# Mutating an antibody Fv against a bacterial nitrite reductase small subunit

The target is the small subunit of a bacterial nitrite reductase (NAD(P)H).

Target sequence: MTTKILIGSLDQIPKGEARNFMVRDREIAVYHTHAGEVYATQPGCPHKMGPLADGLIGGATILCPLHDRLFDLRTGQNLSGDCTDIQIYPVSLTEDGRIAMELEPAT

Starting Fv, numbered sequentially along each chain: VH: EVQLQQSGAELVRPGALVKLSCKASGFTITDYFMHWVKQRPEQGLEWIGWINSRYDVIIYDPRFRGKASITADTSSNTAYLQLSSLTSEDAAVYYCATLKIKSPIPLEYWGQGTTLTVSA VL: DIQMTQSPSSLFASLGGKVTITCKASQDIDKFLAWFQHKPGKGPRLLIHYSDKLAPGIPSRFSGSGSGRDYSFSISNLEPEDIATYYCLQRDDGKTFGGGTKLEIK

All structures and outcomes here are computed predictions, not laboratory measurements.

## Round 1. Heavy 103 and 104

The first variant has histidines in place of heavy Ser103 and Pro104 in CDR-H3. Both original residues graze target Gly81, and the serine also brushes Ser80. The pair is predicted to destabilize the complex, so the starting Fv remains the working design. No reliable pose emerges, though the rings may be too bulky beside this target loop.

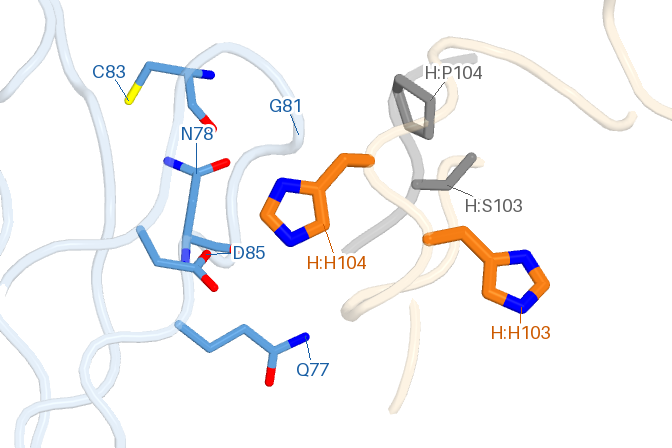
Histidines at heavy 103 and 104 near target Gln77, Asn78 and Gly81, with old side chains gray, new ones orange and target residues blue. Throughout, dashed lines are the polar contacts of just the one model drawn; some don't hold up in repeat predictions, and the text doesn't count them.

## Round 2. Heavy 33 and light 32

Methionine goes in place of heavy Phe33, which lies against target Leu70, Leu79 and Ser80, and tyrosine in place of light Phe32, which meets target Asp82. The predicted effect is negative, and the binder's placement becomes uncertain. A flexible methionine may cover the leucines less well than a flat ring, but either mutation could be responsible.

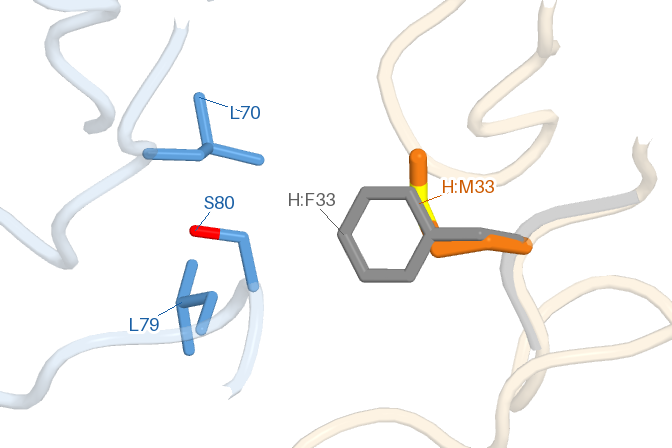
Methionine at heavy 33, overlaid on the earlier pose, with target Leu70, Leu79 and Ser80.

## Round 3. Heavy 59 and 102

This round puts tyrosine in place of heavy Ile59, which contacts target Leu63 and Asp68, and alanine in place of heavy Lys102. The lysine hydrogen-bonds to target Gln77, rests against it and Leu79, and makes a backbone-to-backbone hydrogen bond with Leu79.

The variant is predicted to bind more tightly and becomes the working design. Tyr59 touches only Asp68, while Ala102 keeps just the backbone bond. Target Asp68 gains a hydrogen bond from heavy Trp50 and a salt bridge with light Lys95, and light Arg91 forms a backbone hydrogen bond with target Arg69. These additions may outweigh the lost contacts, although neither mutation can be credited separately.

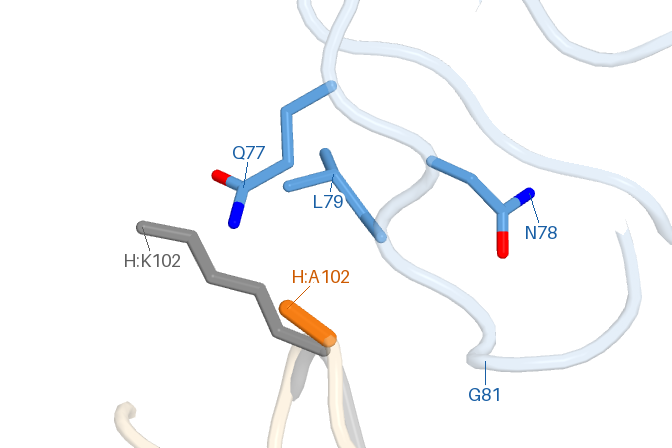
Alanine in place of heavy Lys102, with target Gln77, Asn78, Leu79 and Gly81.

## Round 4. Heavy 56 and light 93

Proline is tried in place of heavy Asp56, which has no persistent target contact, with leucine in place of light Asp93, which touches target His67. Together they are predicted to destabilize the complex severely. With no dependable pose, a disturbed CDR-H2 backbone cannot be distinguished from the loss of a polar neighbor for His67.

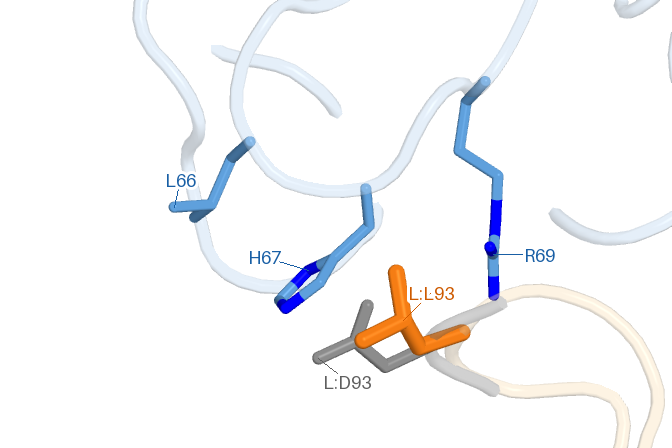
Leucine in place of light Asp93, with target Leu66, His67 and Arg69.

## Round 5. Heavy 56 and 104

Proline in place of heavy Asp56 now accompanies serine in place of heavy Pro104, at the edge of target Gly81. The predicted effect is strongly negative, and the pose is unresolved. Adding one proline and removing another could alter the shapes of both loops.

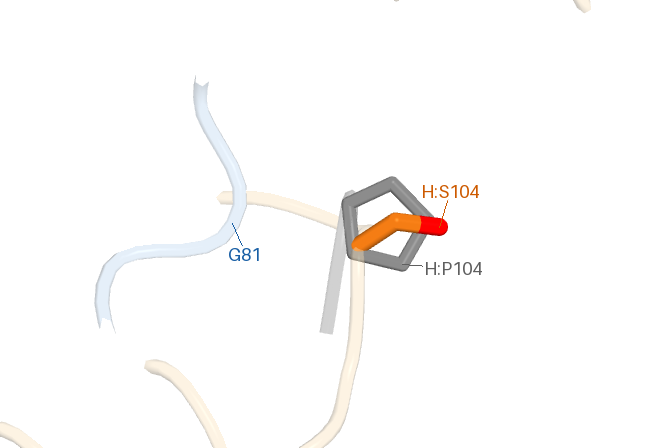
Serine at heavy 104, overlaid on the earlier pose, with target Gly81.

## Round 6. Heavy 108

The only mutation is glycine in place of heavy Glu108, a CDR-H3 residue without steady target contact. This variant is predicted to bind far more weakly and has no trustworthy pose. Contacts do not explain the result; glycine may loosen the base of the loop.

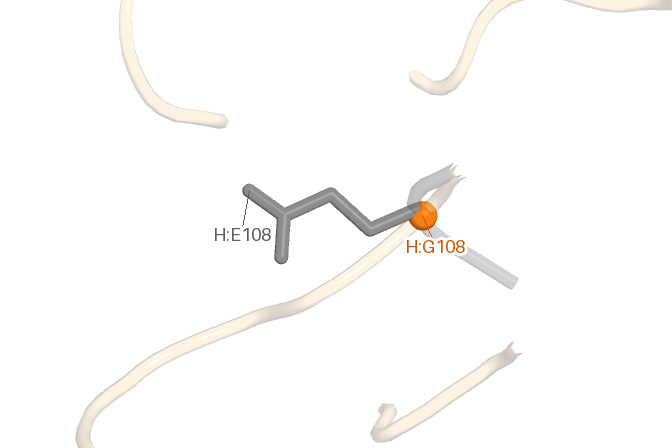
Glycine at heavy 108, overlaid on the earlier pose, with no target residue close enough to draw.

## Round 7. Heavy 55 and light 92

Histidine stands in place of heavy Tyr55, which leans on target Thr61 and Leu79, and tyrosine in place of light Asp92. The aspartate hydrogen-bonds with target His47 and Arg69 and forms salt bridges with Lys48 and Arg69. Much weaker binding is predicted, with no settled orientation. Removing a negative charge from this basic patch is a plausible cause, though the smaller, more polar ring at heavy 55 may contribute.

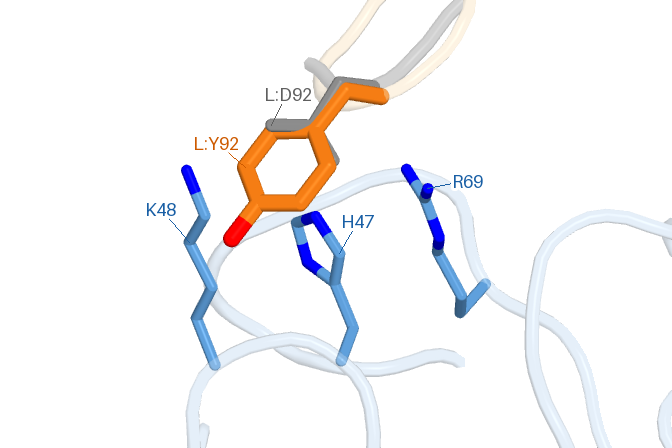
Tyrosine at light 92, overlaid on the earlier pose, with target His47, Lys48 and Arg69.

## Round 8. Heavy 33 and light 32

Here isoleucine is in place of heavy Phe33, over the target leucines, and asparagine in place of light Phe32, beside target Asp82. The combination is predicted to destabilize the complex greatly. Its pose is unreliable, but losing both aromatic faces probably reduces the buried surface.

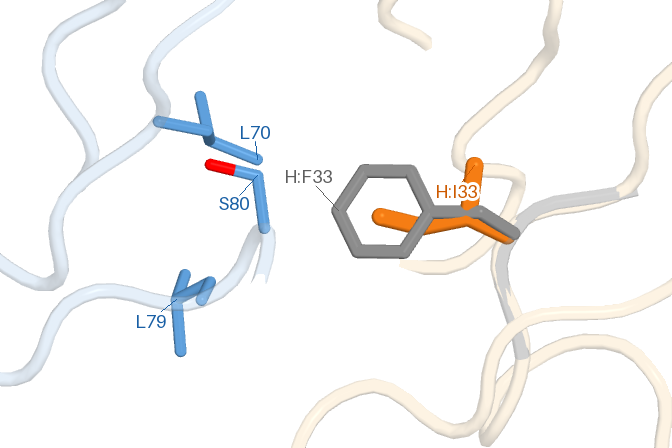
Isoleucine at heavy 33, overlaid on the earlier pose, with target Leu70, Leu79 and Ser80.

## Round 9. Heavy 56

Proline in place of the noncontacting heavy Asp56 is now tested alone. The predicted effect is strongly negative, again without a credible pose. Proline lacks an amide hydrogen and restricts backbone angles, so it may distort the loop carrying heavy Tyr55. This mutation could account for rounds 4 and 5, leaving its partners there unjudged.

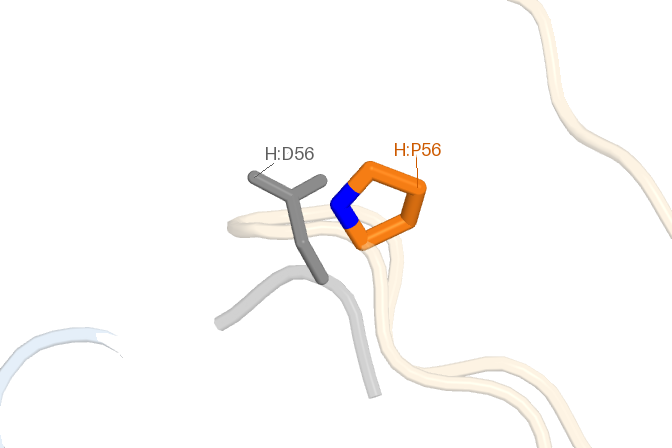
Proline at heavy 56, overlaid on the earlier pose, with no target residue close enough to draw.

## Round 10. Heavy 33 and light 28

Leucine in place of heavy Phe33, which covers target Leu70, Leu79 and Ser80, is paired with glutamate in place of light Asp28, which makes a backbone hydrogen bond with target Lys48. The variant is predicted to bind much more weakly and cannot be placed with confidence. Both mutations conserve general chemistry, suggesting that shape matters at one or both sites.

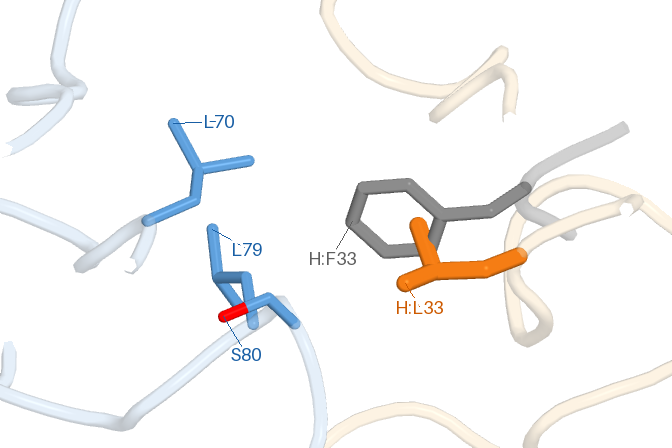
Leucine in place of heavy Phe33, with target Leu70, Leu79 and Ser80.

## Round 11. Light 91

Tyrosine is introduced in place of light Arg91, which hydrogen-bonds to the backbone of target Ser80 and makes a backbone hydrogen bond with target Arg69. The predicted effect is negative. Tyr91 merely brushes Arg69, and both bonds disappear. A rigid ring probably cannot reproduce arginine's long, flexible reach to the target backbone.

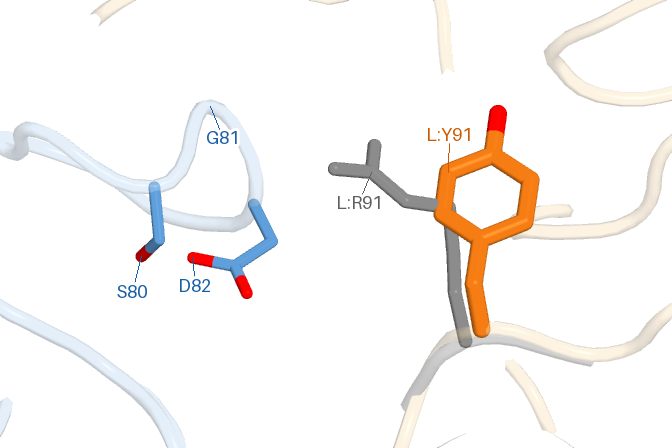
Tyrosine in place of light Arg91, with target Ser80, Gly81 and Asp82.

## Round 12. Heavy 33 and 57

Isoleucine in place of heavy Phe33 is combined with leucine in place of heavy Val57; both original residues touch target Leu70. The complex is predicted to be greatly destabilized, and no clear pose remains. Every replacement of Phe33 has fared worse, consistent with a preference for its ring, although each came with another mutation.

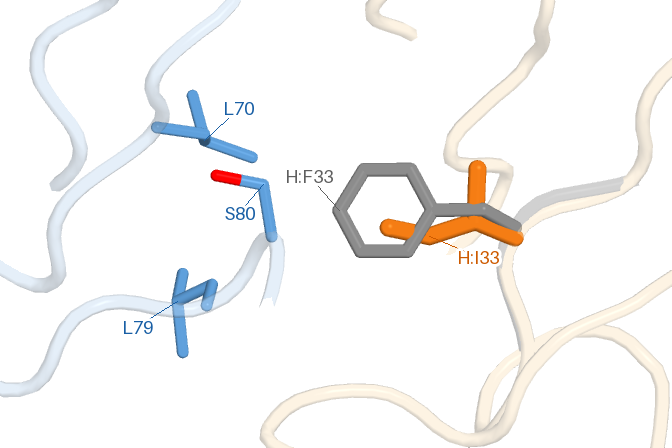
Isoleucine at heavy 33, overlaid on the earlier pose, with target Leu70, Leu79 and Ser80.

## Round 13. Heavy 55 and 104

This variant carries leucine in place of heavy Tyr55, which contacts target Thr61 and Leu79, and histidine in place of heavy Pro104, which skims target Gly81. Binding is predicted to be far weaker, with the pose in doubt. Neither leucine nor the earlier histidine matches tyrosine's reach, but the lost proline may also matter.

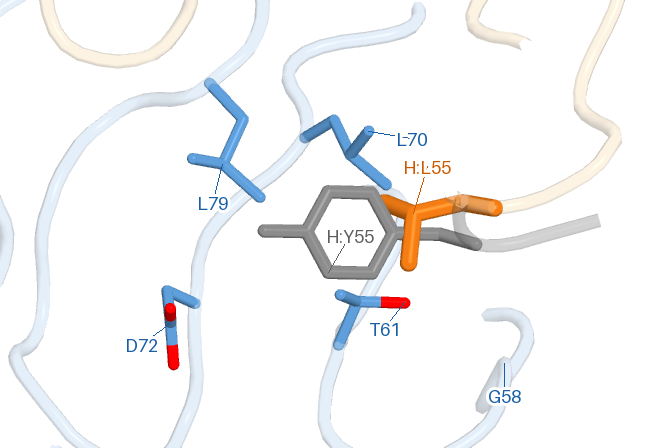
Leucine in place of heavy Tyr55, with target Gly58, Thr61, Leu70, Asp72 and Leu79.

## Round 14. Heavy 52

Leucine is set in place of heavy Asn52, a CDR-H2 residue with no lasting target contact. The mutation is predicted to stabilize the complex greatly and enters the working design.

Leu52 lightly touches target Leu70 and Leu79, and heavy Tyr55 now meets and hydrogen-bonds to target Asp72. Meanwhile, heavy Trp50 loses target Leu63 and Asp68, and heavy Val57 leaves Leu70. Because the leucine's own contacts are slight, the gain may come from removing a polar amide beside a hydrophobic patch and letting the loop settle differently.

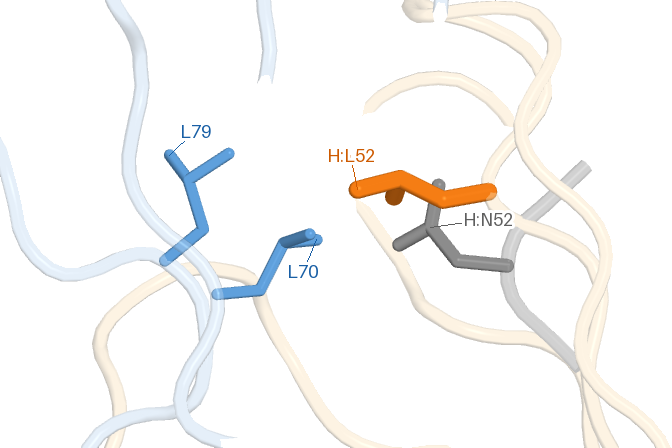
Leucine in place of heavy Asn52, with target Leu70 and Leu79.

## Round 15. Heavy 102

Tyrosine goes in place of heavy Ala102, whose only contact is the backbone bond with target Leu79. The variant is predicted to bind more weakly, so alanine stays. Tyr102 keeps that bond, hydrogen-bonds to target Gln77 and lies along Gln77, Asn78 and Leu79, but heavy Ile101 loses its contact with Leu79. The added surface apparently does not compensate for that loss.

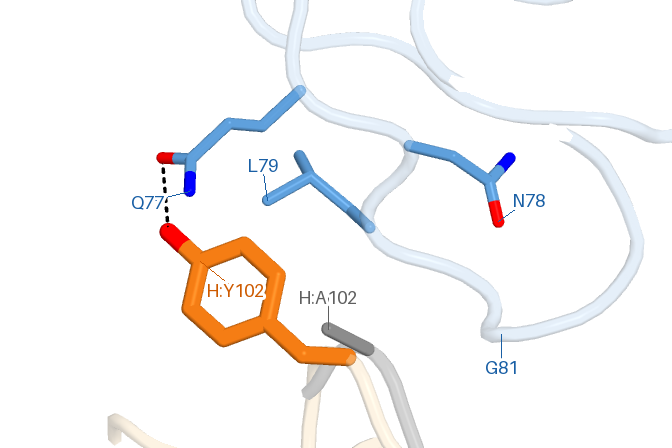
Tyrosine in place of heavy Ala102, with target Gln77, Asn78, Leu79 and Gly81.

## The resulting design and the target's preferences

The best design, from round 14, carries heavy Leu52, Tyr59 and Ala102. It is predicted to bind far more tightly than the starting Fv, and its interface is modelled with moderate confidence.

Final sequence: VH: EVQLQQSGAELVRPGALVKLSCKASGFTITDYFMHWVKQRPEQGLEWIGWILSRYDVIYYDPRFRGKASITADTSSNTAYLQLSSLTSEDAAVYYCATLKIASPIPLEYWGQGTTLTVSA VL: DIQMTQSPSSLFASLGGKVTITCKASQDIDKFLAWFQHKPGKGPRLLIHYSDKLAPGIPSRFSGSGSGRDYSFSISNLEPEDIATYYCLQRDDGKTFGGGTKLEIK

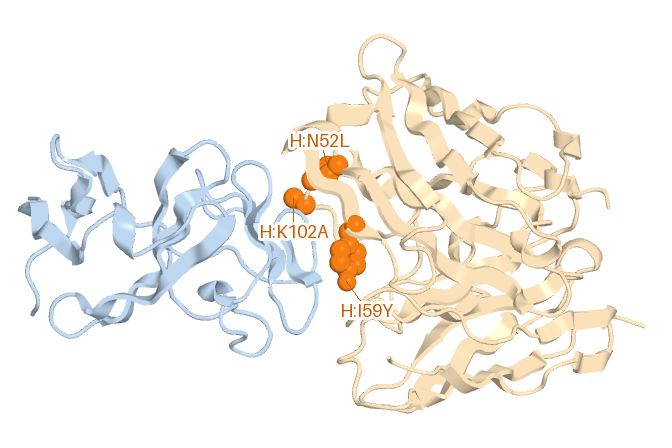
The final complex, with the target pale blue, the binder pale orange and side chains that differ from the start as orange spheres.

The predictions favor nonpolar cover for target Leu70 and Leu79, centered on heavy Phe33, with leucine at heavy 52 and Ile101 against Leu79. Heavy Tyr55 borders this patch and offers a hydroxyl to target Asp72, while heavy Val57 meets target Gly58 and Thr61, and heavy Tyr59 meets target Leu63. Alanine suffices at heavy 102, where the hydrogen bond to Leu79 uses only backbone.

On the light chain, they favor arginine at 91 for the backbone of target Ser80. With less certainty, since these positions were changed only in pairs, they favor aspartate at 92 for target His47 and Arg69, and phenylalanine at 32 against target His47 and Asp82.

They disfavor tyrosine at light 91 or heavy 102, proline at heavy 56 and glycine at heavy 108. The last two positions make no steady target contact, which suggests that preserving loop shape matters alongside the chemistry of the contacts.